# Fitting a nanobody to the helical face of a DUF4160 protein

A surface that mixes greasy and charged side chains poses an awkward chemical problem. Its hydrocarbon is worth burying, but each polar group covered along the way loses water and needs a new partner. Our target, a DUF4160 domain-containing protein from Cyanobacteriota, presents such a surface, with leucines, isoleucines and a tyrosine among glutamates.

Target sequence: MVKVAAFSVAGLTLSFRSRDHPPPHFHVHKLGWWEIRVFIDATVAENKLSYAYKFPKSLPRNFRGLTSDEERLLLIRVLEYREILLAEWMQKVCPSEDVQ

Starting nanobody (VHH): QVQLVESGGGLVQAGGSLRLSCAASGFTISTRLMRWYRQAPGKEREWVAAIHVGTGRLYYADSVKGRFTISRDNAKNTVYLQMNSLKPEDTAVYYCNVLEITGSAIQYNYWGQGTQVTVSA

Residues are numbered sequentially along each chain, without an antibody numbering scheme. All structures here are computer models, and every outcome is predicted from them rather than measured.

At the outset, the binder's CDR1 and nearby framework meet the target's Glu80, Tyr81, Glu83 and Ile84. CDR2 reaches the target loop holding Ala5 and Ala6, while CDR3 covers Leu75, Ile76 and Leu79. Each design is compared with the template, meaning the best design so far.

## Around the target's Tyr81

Y59E+A105G ranks far lower than the starting nanobody. The binder's Tyr59, in CDR2, normally rests against the target's Tyr81 and Ile84 and hydrogen-bonds to the Ala6 backbone, while Ala105 in CDR3 touches target Leu75. The variant has no reliable docking geometry. Putting charge on a greasy patch and removing a packing methyl are both plausible costs.

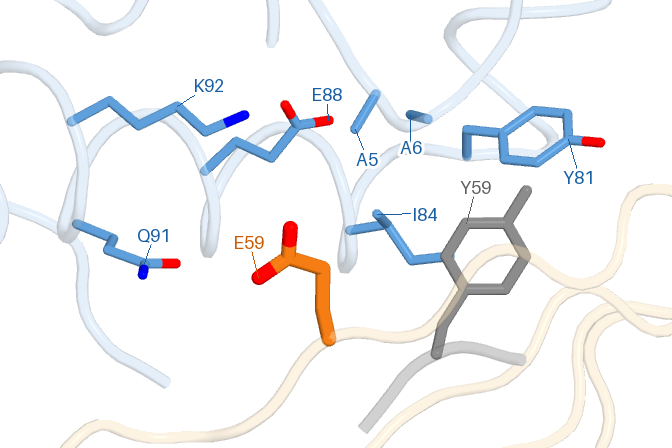
Y59E beside the target's Ala6, Tyr81 and Ile84, with the old side chain gray, the new one orange and target residues blue. Only one of the repeated predictions is pictured each time, with dashes for its possible hydrogen bonds; the text follows the consensus of the predictions, so the two can differ.

L33I+T102V is strongly disfavored by the calculation, which cannot place the binder with confidence. Leu33 in CDR1 lies against the target's Glu80 and Tyr81, whereas Thr102 in CDR3 only grazes Arg72. Isoleucine branches closer to the backbone than leucine and may fit poorly, though the valine could also be responsible.

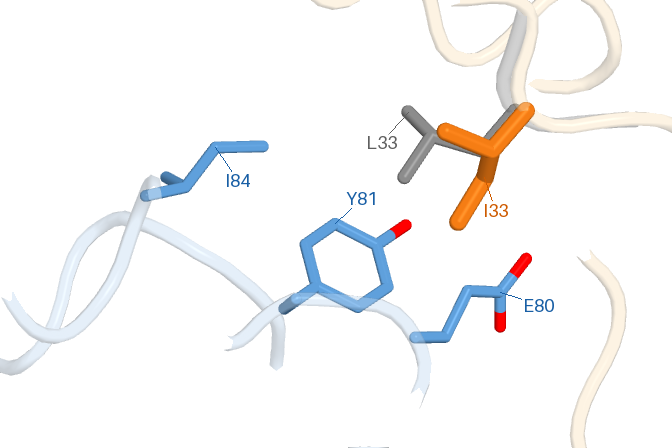
L33I laid onto the template's pose, near target Glu80, Tyr81 and Ile84.

Predicted binding is much weaker for L33K+A50S, again without a dependable complex. Lysine brings a charge to Leu33's place by the target's Tyr81, and serine adds a hydroxyl where CDR2 skims Ile84. Either group might be shielded from water without finding a partner.

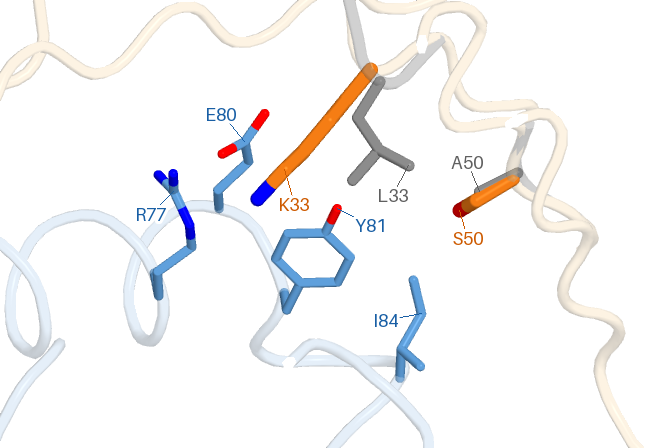
L33K+A50S overlaid on the template's pose, with target Glu80, Tyr81 and Ile84.

H52Y+T102V+G103S scores far below the template. The binder's His52, in CDR2, only brushes the target's Tyr81, and Thr102 and Gly103 are just as marginal at Arg72. A larger ring could crowd CDR2, but such light contacts do not explain why the model finds no convincing arrangement.

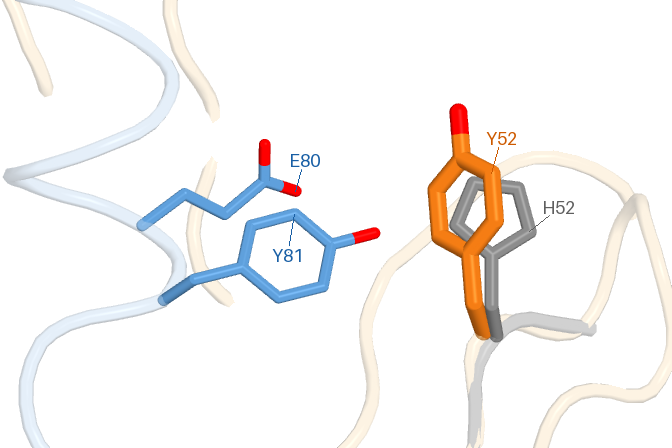
H52Y superimposed on the template's pose, next to target Glu80 and Tyr81.

## CDR3 and the target's Arg72 to Leu79

I101V+G103A is favored by the calculation and becomes the template. The binder's smaller Val101 still covers the target's Ile76 and Leu79, and Ala103 makes a backbone hydrogen bond to Arg72, which glycine hardly reached. Alanine may steady the loop, although the two substitutions cannot be separated.

The rest of the interface adjusts. Binder Gln107 and Lys65 gain hydrogen bonds to target Asn47 and Gln91, respectively, and Leu33 shifts from target Glu80 to Ile84. Meanwhile, binder Arg35 loses its salt bridge to Glu83, and Leu99 eases away from Leu79.

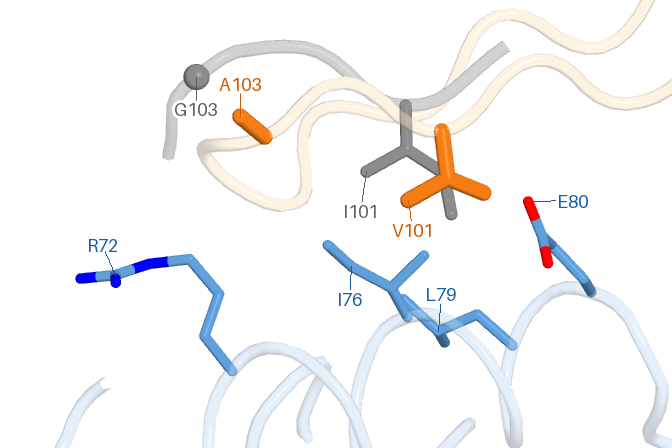
I101V+G103A alongside the target's Arg72, Ile76 and Leu79.

## CDR2 and the target's Ala5–Ala6 loop

H52L+R57H+L99D is expected to hurt badly, and its placement is uncertain. Histidine is shorter than the binder's Arg57 and may not reach its hydrogen-bond partner, the target's Ala5 backbone. Leu52 offers no polar group, and aspartate at CDR3 position 99 would sit near target Glu80, inviting repulsion.

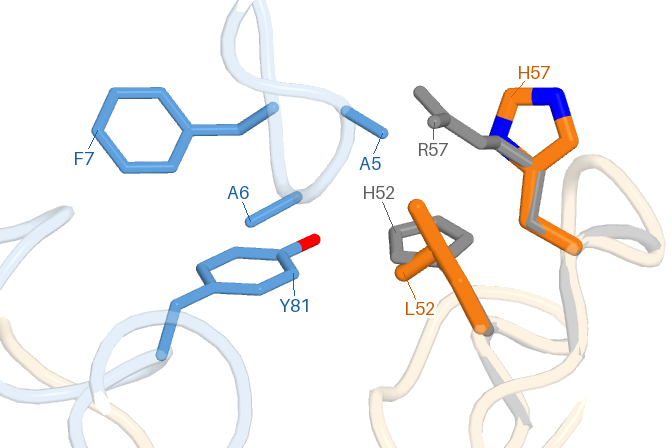
R57H and H52L laid onto the template's pose, near target Ala5, Ala6 and Tyr81.

H52V+Y59L also ranks far lower, with no trustworthy binding mode. Both CDR2 positions become purely aliphatic. Leucine could in principle cover the target's Ile84, but it cannot reproduce Tyr59's side-chain hydrogen bonding at the edge of that patch.

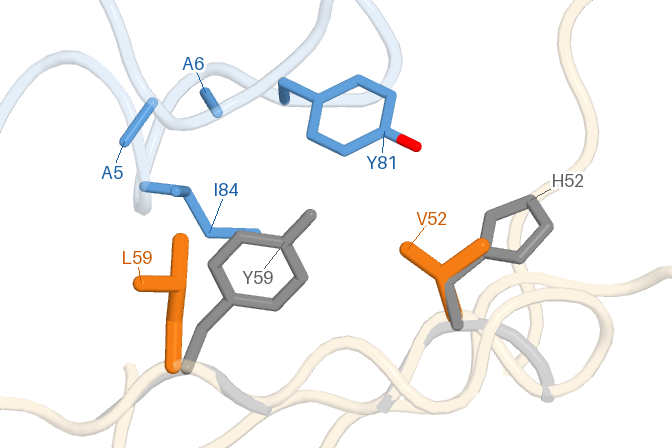
Y59L+H52V overlaid on the template's pose, with target Ala6, Tyr81 and Ile84.

With R35A+Y59F, predicted binding is far weaker and the model settles on no clear complex. Phenylalanine keeps the binder's ring but drops its hydroxyl, while alanine removes the CDR1 arginine that bonds to the target's Glu80 backbone. Two links to the target's main chain are therefore at risk together.

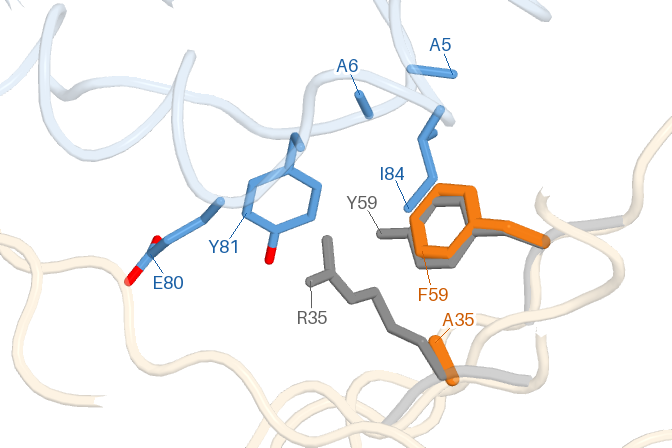
Y59F+R35A superimposed on the template's pose, beside target Ala6, Glu80 and Tyr81.

## The flanks: target Asn47, Leu79 and Ile84

V101L+Q107D scores below the template. The binder's Leu101 keeps the target's Ile76 but trades Leu79 for Glu80. Asp107 makes no lasting contact, whereas glutamine bonded to target Asn47 and lay against Leu79. Binder Ala105 also loses its backbone bond to Asn47. Extra packing by binder Leu99 apparently does not make up for this loosening of CDR3.

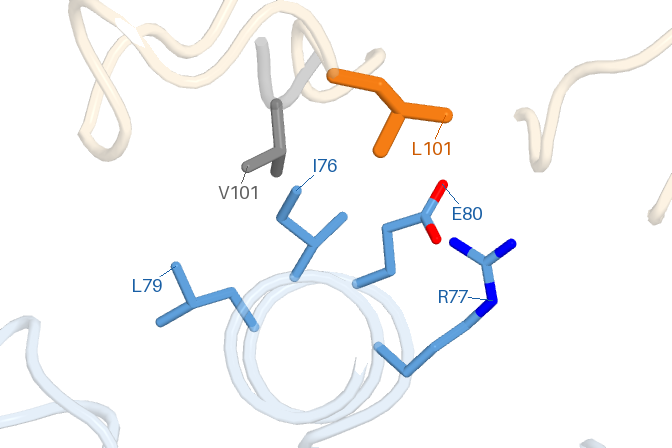
V101L among the target's Ile76, Leu79 and Glu80.

The calculation heavily disfavors Y59V+Q107Y and offers no credible geometry for it. Valine is probably too short to span the target's Ala6, Tyr81 and Ile84 as Tyr59 does. At the other flank, a rigid ring replaces the flexible glutamine that reaches target Asn47.

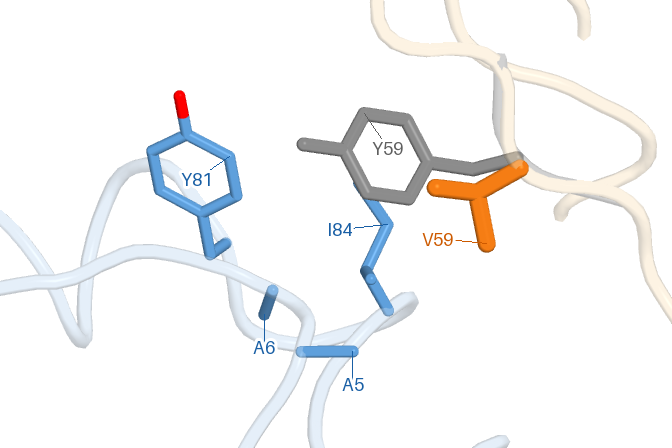
Y59V laid onto the template's pose, near target Ala6, Tyr81 and Ile84.

Y59H+Q107T ranks lower. The nanobody docks differently, with His59 against the target's Trp89, Met90 and Pro95, hydrogen-bonding to Trp89 and to the backbone of Met90 and Val93. Binder Thr107 finds no steady partner. These new contacts belong to another binding mode, so they do not show that histidine suits the original site.

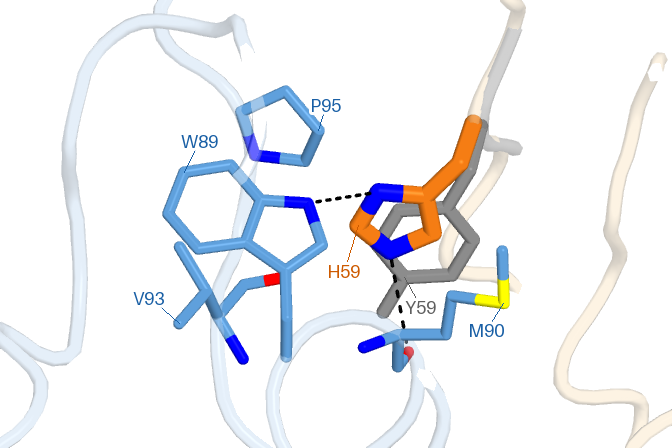
Y59H with the old binder laid onto the new pose, beside target Trp89, Met90, Val93 and Pro95.

R57K+Y59N is expected to hurt a great deal, leaving the docking unresolved. Both new side chains can donate hydrogen bonds, but with different reach, so the binder's links to the target's Ala5 and Ala6 may not survive. Asparagine also has little surface to lay over Ile84.

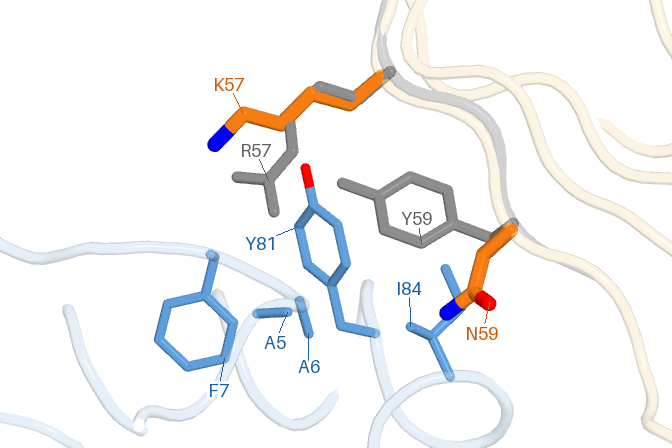
Y59N+R57K overlaid on the template's pose, with target Ala5, Ala6 and Ile84.

Y59F+V101E falls far below the template in the ranking, with no reliable structure. The binder again loses the Tyr59 hydroxyl, this time while placing a carboxylate over the target's Ile76 and Leu79, near Glu80. That charge is a likely liability in itself, so the hydroxyl's worth remains uncertain.

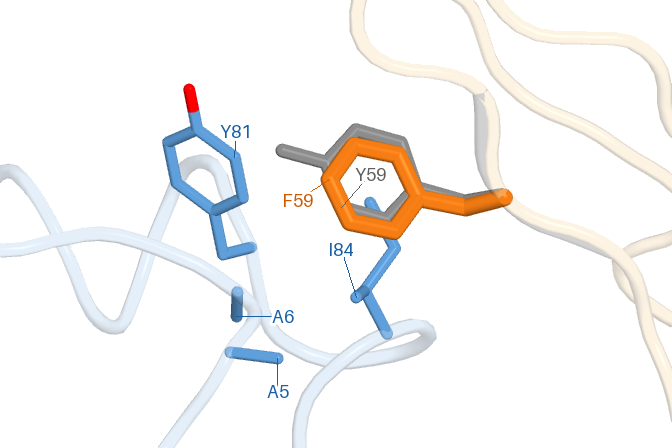
Y59F superimposed on the template's pose, next to target Ala6, Tyr81 and Ile84.

## The target's Glu80 to Ile84 and its surroundings

Predicted binding drops sharply for L33N+Y59P+Q107M, which the model cannot dock convincingly. Asparagine replaces a leucine lying on the target's Tyr81 and Ile84, and methionine gives up the amide that meets Asn47. Proline removes the binder's Tyr59 ring and may distort its β-strand.

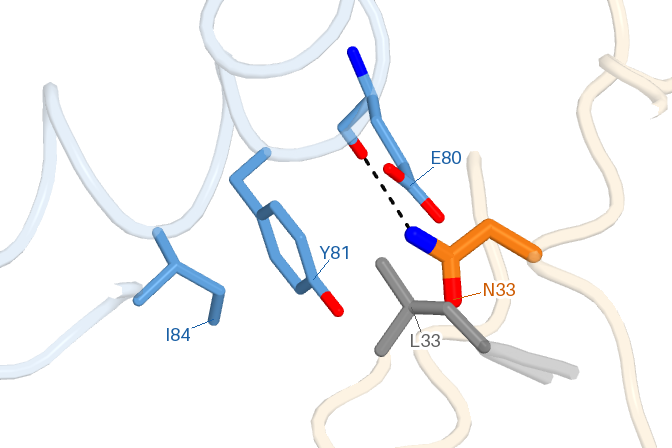
L33N near the target's Glu80, Tyr81 and Ile84.

L33N+H52N ranks higher and takes over as the template. The binder's Asn33 stays against the target's Tyr81 and adds a hydrogen bond to the Glu80 backbone. Asn52 bonds to the Ala6 backbone and touches Ile84, where histidine hardly engaged the target. Small amides seem to suit this boundary between hydrocarbon and exposed main chain, and Asn33 alone evidently did not doom the previous design.

Binder Ala50 now meets target Ile84, and Tyr59 reaches Ala87. In exchange, Arg35 gives up its Glu80 bond, framework Tyr37 and Trp47 lose some packing, and Arg57 approaches the target's like-charged Lys92.

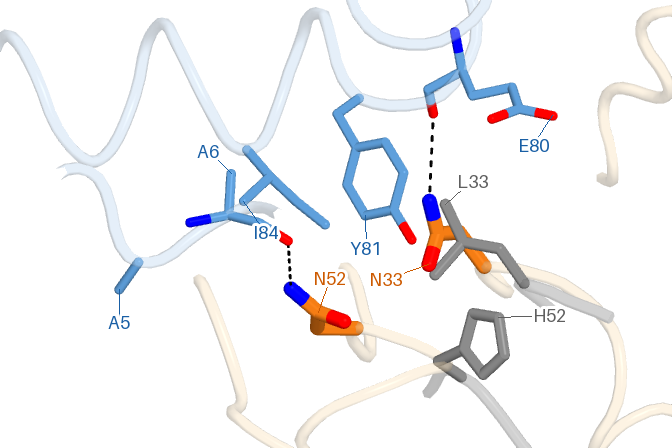
L33N+H52N with the target's Ala6, Glu80, Tyr81 and Ile84.

I51L+A103S scores level with the template, which is retained. Neither residue at CDR2 position 51 holds a contact with the target. Binder Ala103 by now only skims the target's Arg72 and Ile76, and serine does the same, consistent with a tolerant edge position.

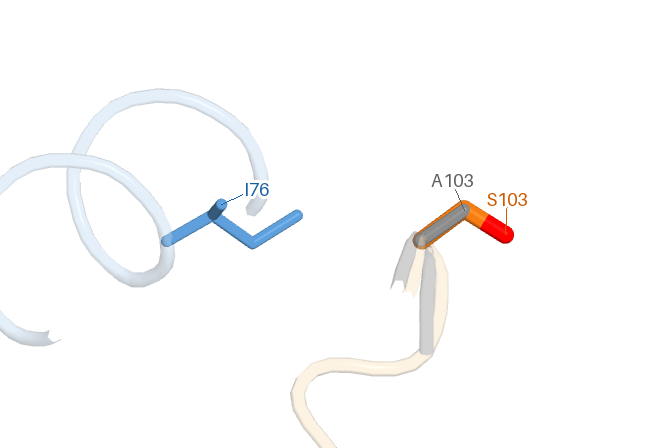
A103S beside the target's Ile76.

R35K+V53Y+A103S is expected to help, and all three substitutions carry forward. The binder's Arg35 has by now regained its salt bridge to target Glu83, and lysine preserves both that bridge and the packing there. Tyr53 in CDR2 and Ser103 remain peripheral, like their predecessors.

The differences appear nearby: binder Asn33 meets target Ile84, Tyr37 returns to lie against Glu83, and Arg57 rests on Ala5, clear of Lys92. The gain may reflect better overall seating, with no single substitution shown to cause it.

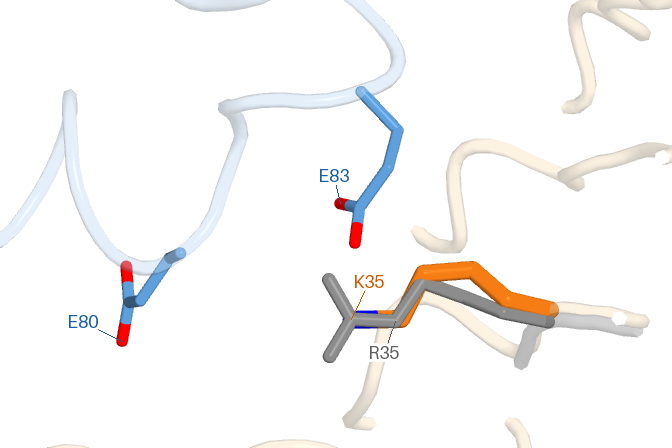
R35K next to the target's Glu80 and Glu83.

## The CDR3 tip and the target's Leu75

T102D+A105I leaves predicted binding about the same, so the template stands. The binder's Ile105 extends alanine's contact with target Leu75 to Arg72 and Ile76, and restores a backbone bond to Asn47. Asp102, like threonine, only grazes Ile76. Binder Arg57 drifts back toward target Lys92, perhaps offsetting the added packing.

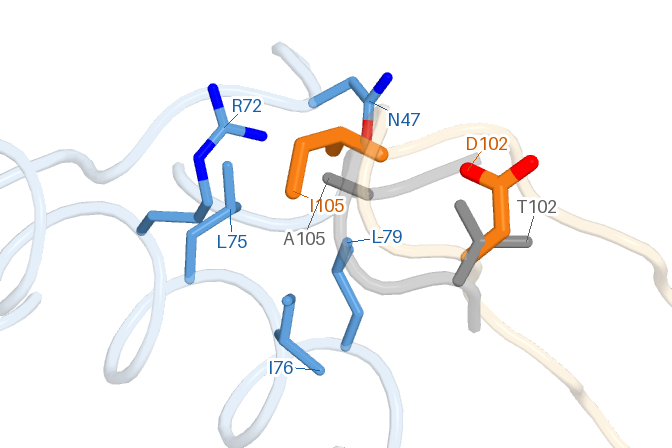
A105I+T102D near the target's Asn47, Arg72, Leu75 and Ile76.

Y53V+T55M+A105G is disfavored by the calculation. In CDR2, Val53 actually sits closer against the target's Tyr81, while Met55 loses threonine's faint contact with Ala5. Gly105 no longer covers target Leu75. That missing methyl is a reasonable suspect, although neither design containing A105G tests it alone.

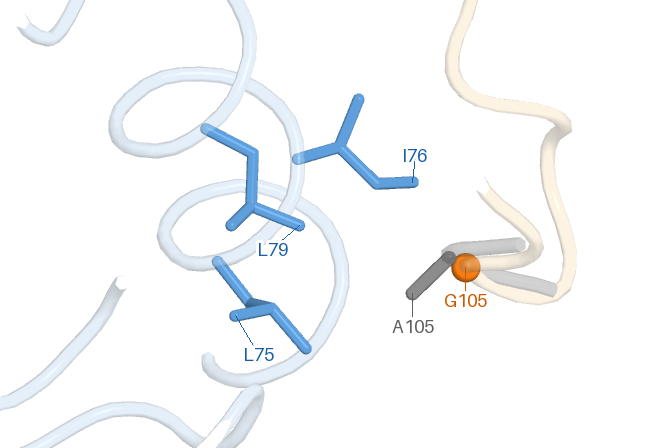
A105G beside the target's Leu75, Ile76 and Leu79.

## What this surface asks of a binder

The best design carries L33N+R35K+H52N+V53Y+I101V+G103S. It ranks far higher than the starting nanobody, and its interface is modeled with confidence.

Final sequence: QVQLVESGGGLVQAGGSLRLSCAASGFTISTRNMKWYRQAPGKEREWVAAINYGTGRLYYADSVKGRFTISRDNAKNTVYLQMNSLKPEDTAVYYCNVLEVTSSAIQYNYWGQGTQVTVSA

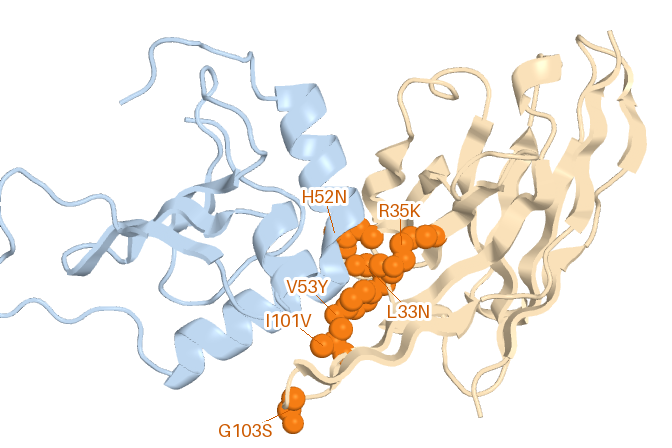
The whole final complex, with the target pale blue, the binder pale orange and side chains that differ from the start as orange spheres.

The predictions favor compact hydrogen-bonding residues around the target's Tyr81 and Ile84: binder Asn33 for the Glu80 backbone and Asn52 for the Ala6 backbone, with Ala50 against Ile84. Target Glu83 is served by a positive charge at binder position 35, a hydrogen bond from Tyr37 and packing from Trp47.

They also favor keeping the binder's Tyr59, which ends up covering target Ile84 and Ala87 and hydrogen-bonding to Glu88. Every design replacing it ranks lower, though always with other substitutions present. Binder Arg57 lies on target Ala5, preferably away from Lys92.

In CDR3, the models prefer aliphatic Leu99, Val101 and Ala105 over the target's Leu75, Ile76 and Leu79, with Gln107 long and polar enough to reach Asn47. Position 103 accepts alanine or serine, and 105 has room for isoleucine. The changes to avoid, judging from combined substitutions, are acids at binder positions 99, 101 or 107, glycine at 105, and the loss of polar groups that meet the target's exposed backbone.